# Shaping a minibinder for a sigma-70 region 4 protein

The starting design is a 92-residue minibinder that lays two helices against its target, an RNA polymerase sigma-70 region 4 domain-containing protein. Every structure and outcome here is a computed prediction, not a laboratory measurement.

Target sequence: MDGKRKINEIKWLLNKRLYTRSRAETGNPELIIDNIDIERAIKDADLTTEERETLRVHYDIVGGDSVKGGPLASQFETSRIVGLSQQTVSYRLKSAHRKIADVYFREEVGV

Starting binder: SKKEWLEEHLKIKKEFYDINVEKFKEATEELAEAEEKFAELIEEGSEGSFEEMKEVRKEINGLKNDKAELQEDKKNYVQMIKEHKAELKKMQ

Folding the sequences together gives this model.
């Protein structure tokens, strides 16, 4: 799997995490495993405090009726919440995705 | 099982594709409104509109970036869905 596809897989796992949480809790083992694996990768990635906050705002901030799947705050909305330029948000997310992917896909290579 | 994993992921990715299309439509509408507002501010040309023009321009640029990100995500969902369907077909 090439580096771009790895990044896209991480983005999808992050996008779907909160959307699928209820289904995972009701006994869908494939979704439970996905969530365990991505949460471990986030924990074990060497993310800066700034990267963690940007990631949380982009993927995990829930407005009132806005749990719709995918990023809940766009990059523009994220930039307003964290008080940074949109380019800085984009850069931090790119860095975070790469670090998470490096951890997440390590087990596929480590045969 | 691998089949069950593929079937569940295919179902969810189709849902995310539909959400993406809706978010793109919403962003398109917001961008059109912001562009109309910016044109109105230019026509007014008042000293007091400069700060508002700056904020509307930031919104326009942010919405354009958001639309580009949605298009990239859409392409990725289409590709993942295609791959999952092909793998499921091989299992039948």
């Amino acid at each position: 799997m090439d580096g771009k596809r790895k990044i896209n897989e991480i983005k999808w796992l992050l996008n779907k995490r909160l959307y699928t949480r209820s289904r995972a809790e009701t006994g869908n083992p494939e979704l439970i495993i996905d969530n365990i694996d991505i949460e471990r990768a986030i924990k074990d990635a060497d993310l800066t405090t700034e990267e963690r906050e940007t990631l949380r705002v982009h993927y995990d901030i829930v407005g009132g009726d806005s749990v719709k799947g995918g990023p809940l705050a766009s990059q523009f909305e994220t930039s307003r919440i964290v008080g940074l330029s949109q380019q800085t948000v984009s850069y931090r997310l790119k860095s975070a995705h790469r670090k998470i992917a490096d951890v997440y896909f390590r087990e596929e290579v480590g045969v | 099982s691998k089949k069950e994993w593929l079937e569940e992921h295919l179902k969810i990715k189709k849902e995310f594709y539909d959400i993406n299309v809706e978010k793109f439509k919403e962003a398109t509408e917001e961008l059109a409104e912001a562009e109309e507002k910016f044109a109105e501010l230019i026509e007014e040309g008042s000293e007091g509109s400069f700060e508002e023009m700056k904020e509307v321009r930031k919104e326009i640029n942010g919405l354009k970036n958001d639309k580009a990100e949605l298009q990239e995500d859409k392409k990725n969902y289409v590709q993942m869905i295609k791959e999952h369907k092909a793998e499921l077909k091989k299992m039948q």

The binder's first helix runs past the target's W12, Y19 and L31 and reaches the loop around G69. Its second helix meets the target's K4, R5, N8 and K11 at one end and the stretch from S74 to F76 at the other. Each design is made from, and compared with, the best one so far, called the reference. Changes always name binder residues.

## The first helix and its partners across the interface

How does predicted binding shift, if at all, with I12L, K13M and E59M? It shifts upward, and this design becomes the reference. In the first helix, L12 keeps isoleucine's contacts with the target's Y19, T20 and L31 and also reaches W12. M13 rests on that same tryptophan, as lysine did, and the binder's H9 gains a hydrogen bond to it. In the second helix, M59 takes over glutamate's contact with target F76. A better nonpolar fit around the tryptophan may be responsible, but this design cannot separate the changes.

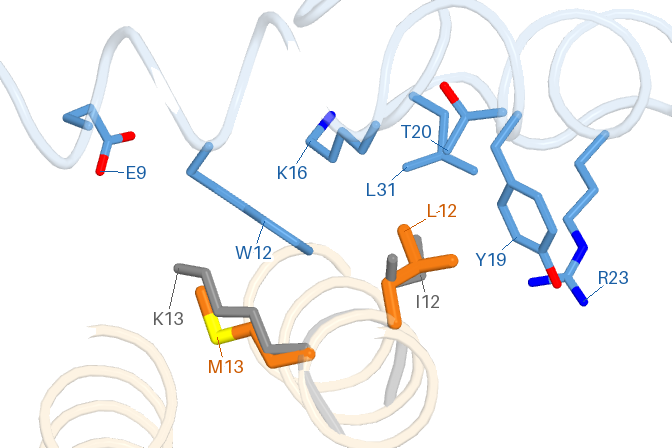
I12L and K13M near target W12, Y19, T20 and L31, with old side chains in gray, new ones in orange and target residues in blue. Dashes in these pictures mark polar contacts in a single prediction; some don't hold up in repeat predictions, and the text doesn't count them.

Is the design with L12I, E55R and E72D predicted to bind more strongly? No, it appears to bind more weakly. I12 loses touch with target T20. In the second helix, R55 gives up glutamate's salt bridge to target R80, and the shorter D72 loses the one to target K4. Hydrogen bonds from the binder's H9 and N76 also disappear. Any of these losses could contribute.

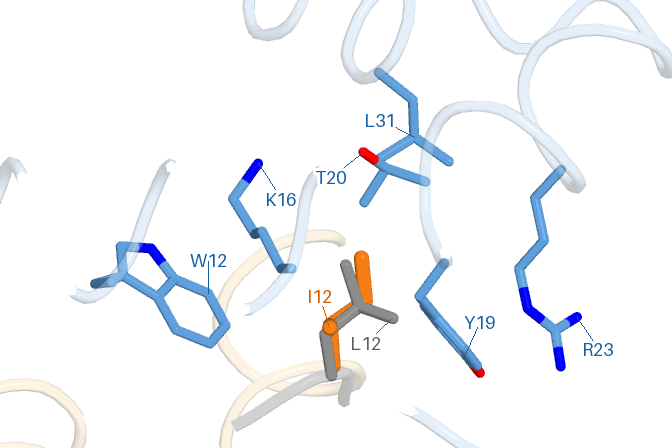
L12I beside target W12, Y19, T20 and L31.

Does E8I undermine what the reference does well in the predictions? No, it builds on it, and the change is carried forward. Glutamate at this first-helix position hydrogen-bonds to target N28, whereas isoleucine settles against target L31. A nonpolar contact with that leucine seems to be worth more than the hydrogen bond it replaces.

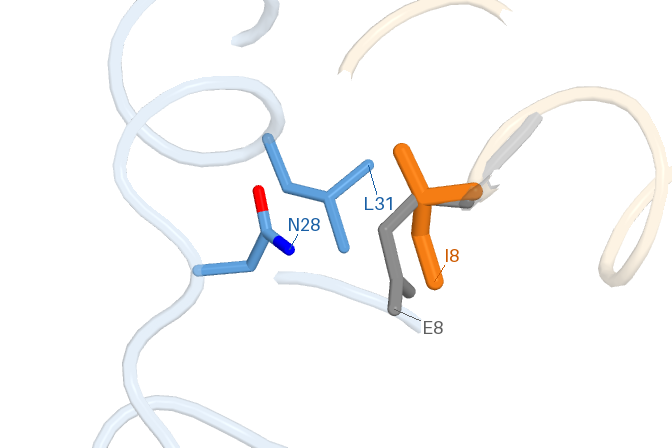
E8I with target N28 and L31.

Are F16D, D66Y and E83Q together likely to strengthen predicted binding? No, they probably weaken it greatly. The binder's F16 spreads across the target's W12, N15, K16, Y19, G69 and G70. Aspartate offers only a hydrogen bond to W12 and a salt bridge to K16. In the second helix, Y66 touches target S74 but loses aspartate's hydrogen bonds, and Q83 trades a salt bridge with target R5 for a hydrogen bond. The whole binder moves. Losing the broad aromatic contact is a plausible cause, though it is not isolated.

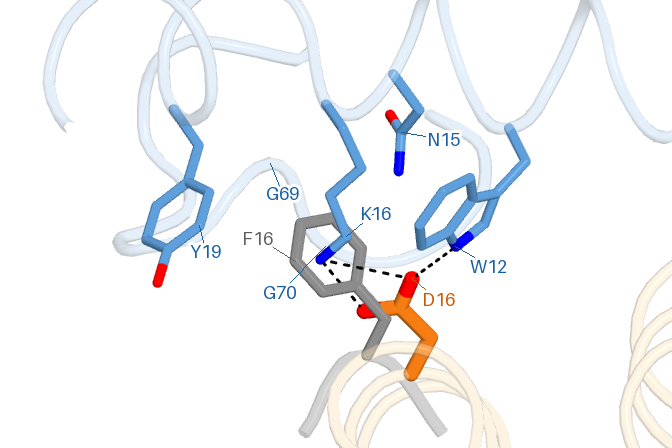
F16D among target W12, N15, K16 and Y19.

In what direction, if any, would F16L, D66E and E83L move predicted binding? Steeply downward. The binder can no longer be placed reliably, so its new contacts are unknown. Leucine is smaller than the ring at position 16, glutamate lengthens the side chain that bonds to target S74, and L83 cannot form a salt bridge with target R5.

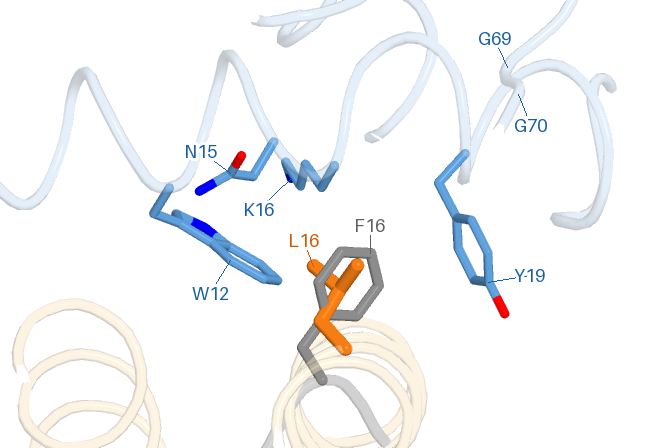
F16L near target W12, N15, K16 and Y19.

What happens to predicted binding with E15K, M59S and G62A? It falls sharply. The first helix loses E15's hydrogen bond to target Y19, and the second loses M59's contact with target F76, which G62 had only grazed. None of the new side chains holds a lasting contact. The binder shifts, and its F16 also leaves target Y19, so the damage extends beyond the changed positions.

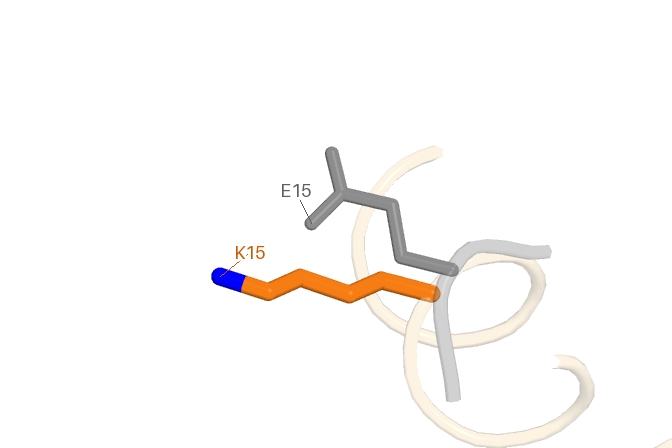
E15K with the old and new binders superimposed and no target residue close enough to be drawn.

Is the combination of L12V, F16L and E72K predicted to bind more strongly? No, it appears far weaker, and no dependable placement emerges. It shrinks two side chains that cover the target's W12 and Y19 and puts a positive charge near target K4. Both designs containing F16L lose a clear pose, which casts suspicion on that change without proving it responsible.

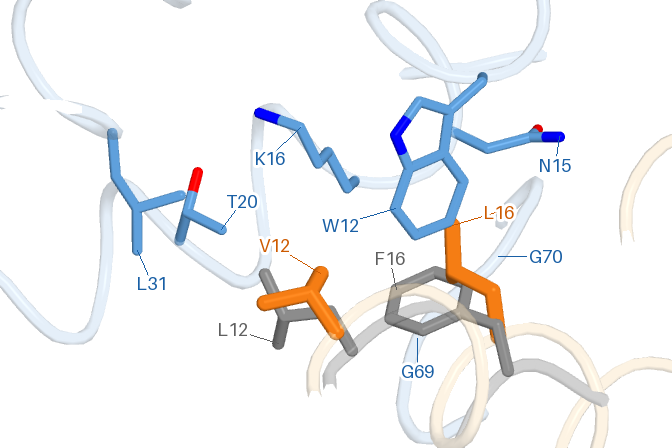
F16L and L12V laid onto the reference's pose, near target W12, N15, K16 and L31.

## The second helix and the edges of the interface

Does N76F undermine the reference's predicted binding? No, it improves on it, and this design becomes the reference. The binder's asparagine hydrogen-bonds to target N8, while phenylalanine lies across the target's N8, E9 and W12. The binder's nearby M80 moves from target W12 to R5. The ring's wider contact, including an aromatic partner, probably outweighs the lost hydrogen bond.

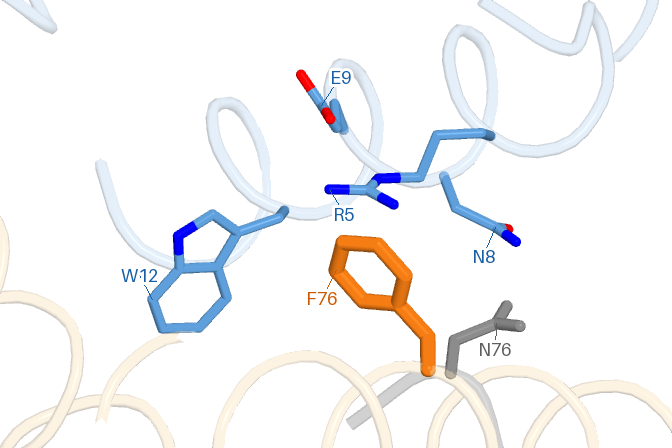
N76F with target R5, N8, E9 and W12.

Is M59E likely to strengthen predicted binding? No, it is probably neutral, and methionine stays. Both side chains rest against the target's F76, so that contact seems tolerant of charge. This reversal also suggests that the first design's gain came from position 12, position 13 or both.

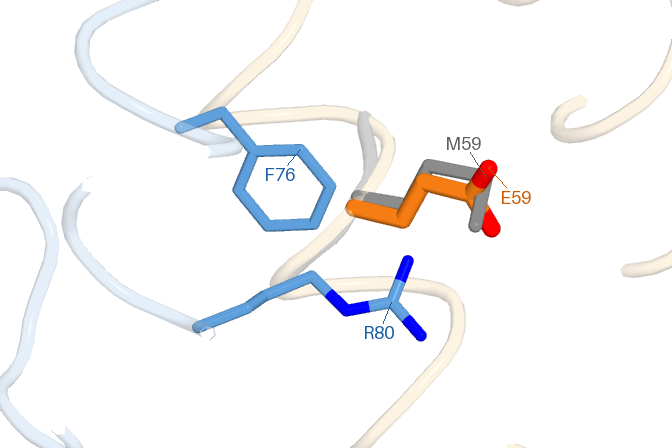
M59E beside target F76 and R80.

Which way, if any, would E69A move predicted binding? Far downward. From the second helix, E69 forms a salt bridge with target K11 and leans against target Q75. Alanine loses the bridge and only brushes Q75, and the binder's N65 loses its hydrogen bond to that glutamine too. The glutamate appears to tie two parts of the target's surface to the binder.

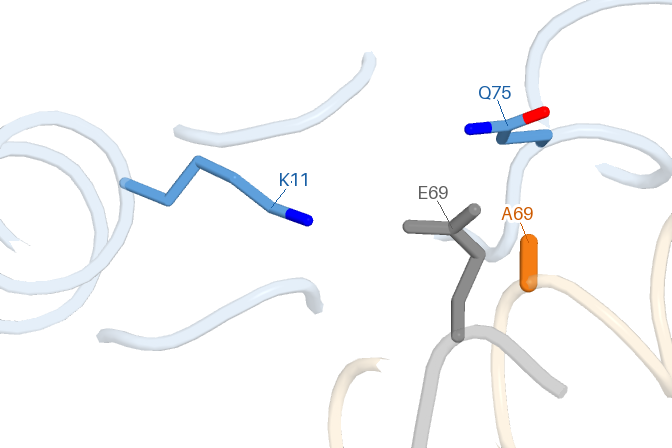
E69A with target K11 and Q75.

How does predicted binding respond to E4K? It doesn't shift, and the change is not kept. Near the start of the first helix, E4 sits close to the like-charged target E30. Lysine removes that repulsion and touches E30, while the binder's I8 and H9 pick up contacts. These apparent gains bring no benefit, perhaps because charges at the edge are screened by water.

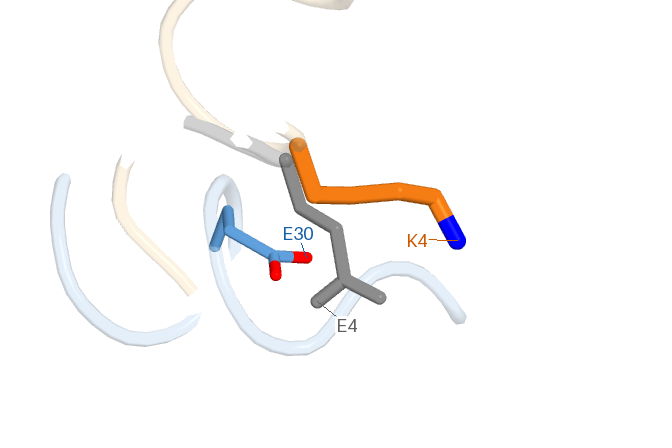
E4K beside target E30.

Is the N65S design predicted to bind more strongly? No, it appears weaker. In the second helix, N65 hydrogen-bonds to both Q75 and Q86 of the target. Serine keeps only the bond to Q86, and the binder's E69 loses its contact with Q75. Serine is probably too short to span the two glutamines.

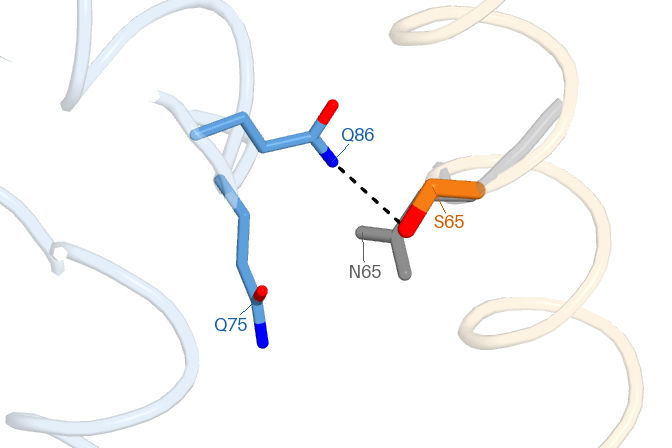
N65S with target Q75 and Q86.

Does E69H undermine what the reference is predicted to do well? Yes, severely. Histidine forms no salt bridge with target K11, scarcely reaches target Q75 and leaves the binder in a shifted position. Since alanine fares similarly, the position seems to need glutamate's negative charge and reach, which a polar ring does not supply.

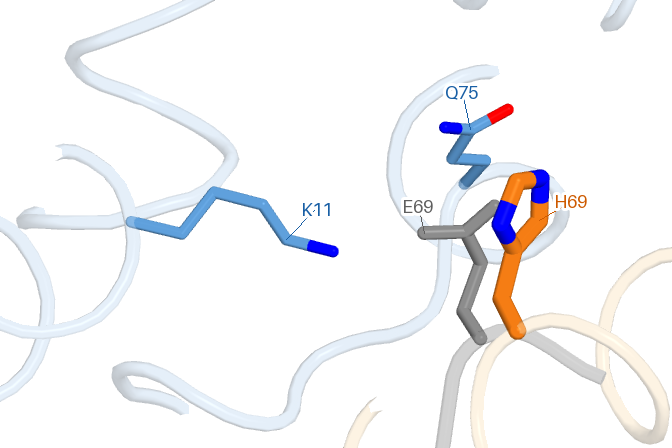
E69H with target K11 and Q75.

Is M59L likely to strengthen modelled binding? No, it probably makes no difference, so the reference stands. Leucine lies against the target's F76 just as methionine does. With glutamate also comparable, this spot shows little preference among side chains that reach the ring.

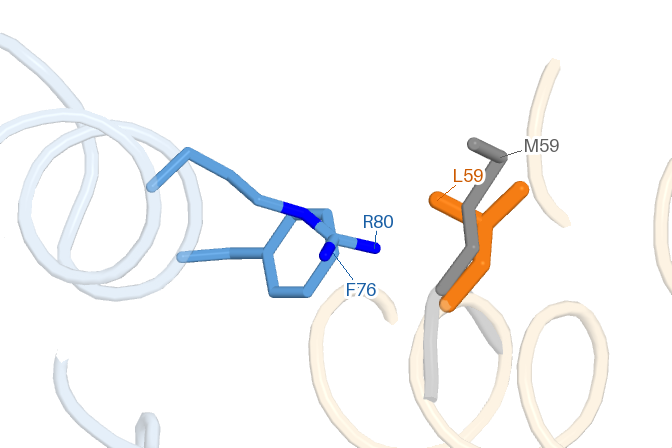
M59L beside target F76 and R80.

In what direction, if any, would E15A move predicted binding? Downward. In the first helix, E15 hydrogen-bonds to target Y19, although it also lies near the like-charged target E25. Alanine gives up both and makes no stable contact. The bond apparently matters more than the repulsion, which fits its loss in the design containing E15K.

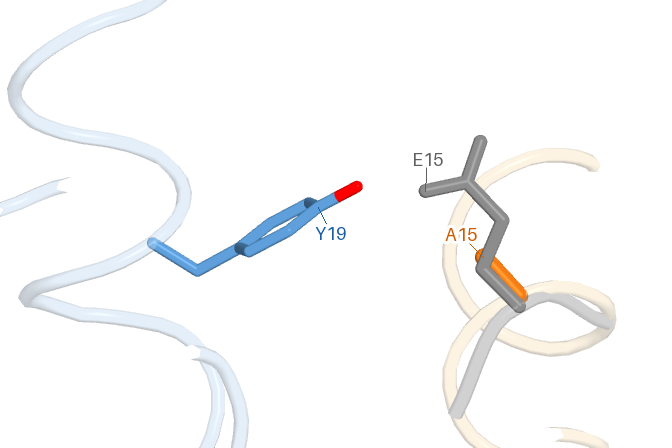
E15A beside target Y19.

How does predicted binding shift, if at all, with M80Y? It shifts downward. Toward the end of the second helix, tyrosine keeps methionine's contact with target R5 and adds one with target W12. The contacts do not explain the decline, though a rigid ring may fit less easily next to the binder's own F76.

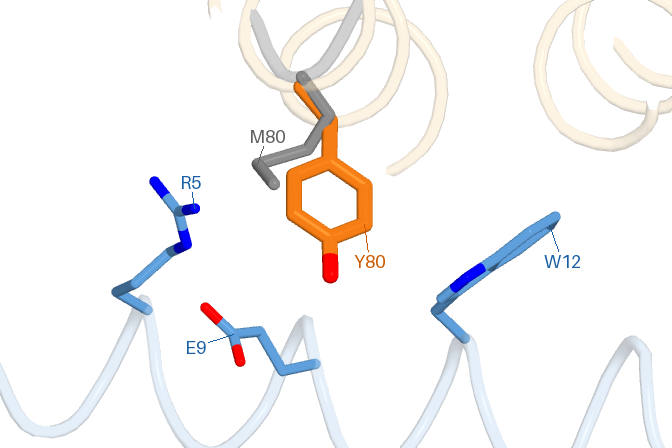
M80Y with target R5, E9 and W12.

Is the D66L design predicted to bind more strongly? No, it appears comparable and is not adopted. Aspartate hydrogen-bonds to target S74 and to the backbone of target Q75 and F76, while leucine simply rests against S74. The binder's N65 and E69 lose contacts with Q75, but its H9, K23 and L70 gain contacts elsewhere. The gains may offset the losses.

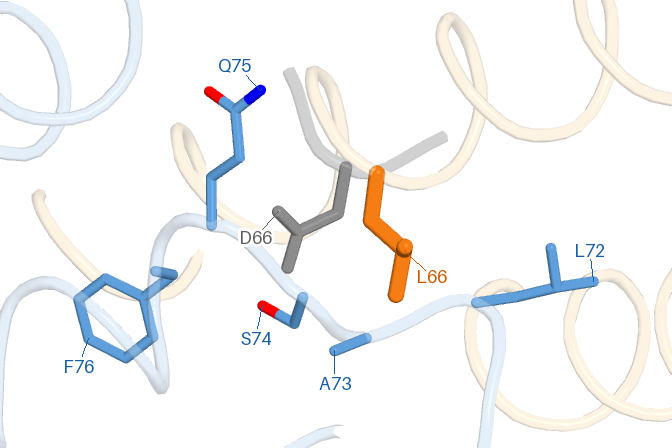
D66L along the target stretch from L72 to F76.

## The tryptophan patch and the neighboring loop

Do M13Q, F16V and M59R undermine the reference's predicted binding? Yes, they weaken it. Q13 still touches target W12, and R59 still touches target F76. V16 keeps the target's W12, K16 and Y19 but lets go of N15. The binder's W5 and H9 also lose hydrogen bonds, and its L12 leaves target Y19. The smaller side chain at position 16 may loosen the first helix, although the other changes could share the blame.

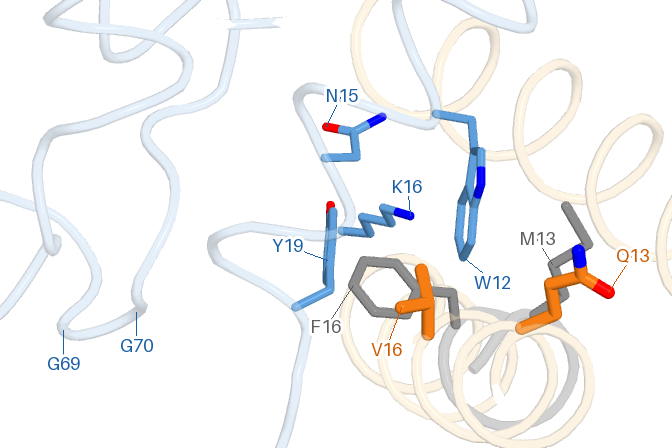
F16V and M13Q near target W12, N15, K16 and Y19.

Are K23F, D73T and F76L likely to strengthen predicted binding? No, they probably weaken it greatly. In the first helix, K23 only skims the target's G69 and G70, and phenylalanine meets target K68 instead. T73 loses aspartate's salt bridge with target K11, and L76 keeps target N8 but gives up E9 and W12. The binder shifts, losing contacts along both helices. The missing bridge and ring are both plausible causes.

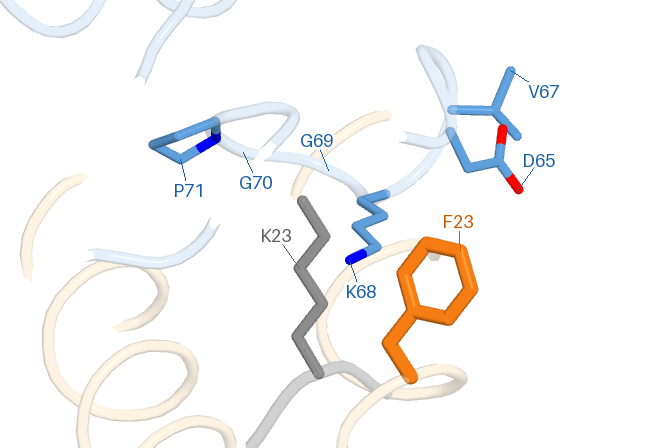
K23F beside target K68, G69, G70 and P71.

## What this target wants

The best design overall carries E8I, I12L, K13M, E59M and N76F. It has a confidently modelled interface and is predicted to bind far better than the start.

Final binder: SKKEWLEIHLKLMKEFYDINVEKFKEATEELAEAEEKFAELIEEGSEGSFEEMKEVRKMINGLKNDKAELQEDKKFYVQMIKEHKAELKKMQ

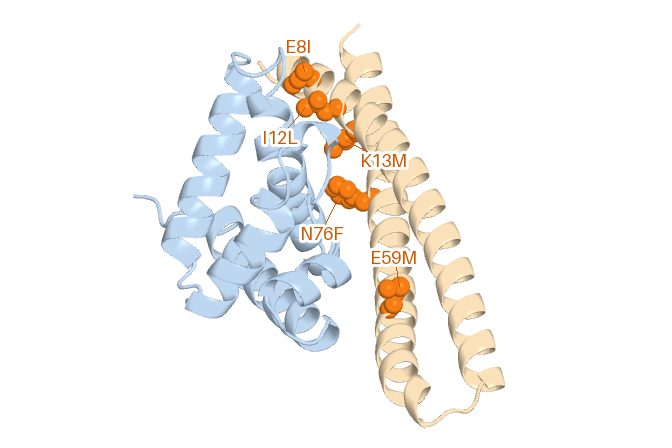
The whole final complex, with the target in pale blue, the binder in pale orange and the side chains that differ from the start as orange spheres.

The predictions favor nonpolar coverage of the target's W12, Y19 and L31. Single changes support isoleucine at binder position 8 and phenylalanine at 76. L12, M13 and F16 complete this surface, although the evidence for them comes from combined changes. Every design that replaces F16 fares worse.

They also favor particular polar partners. The clearest is the binder's E69, which pairs with target K11 and touches Q75. The binder's N65 spans target Q75 and Q86, and its E15 bonds to target Y19. Acids at binder positions 72, 73 and 83 complement the target's K4, K11 and R5, though none is tested alone.

There is more freedom at binder position 4 (glutamate or lysine), 59 (methionine, leucine or glutamate) and 66 (aspartate or leucine). The predictions argue against removing the charge at 69, shortening the side chains at 15 or 65, and placing tyrosine at 80. More tentatively, they argue against giving up the rings at 16 and 76.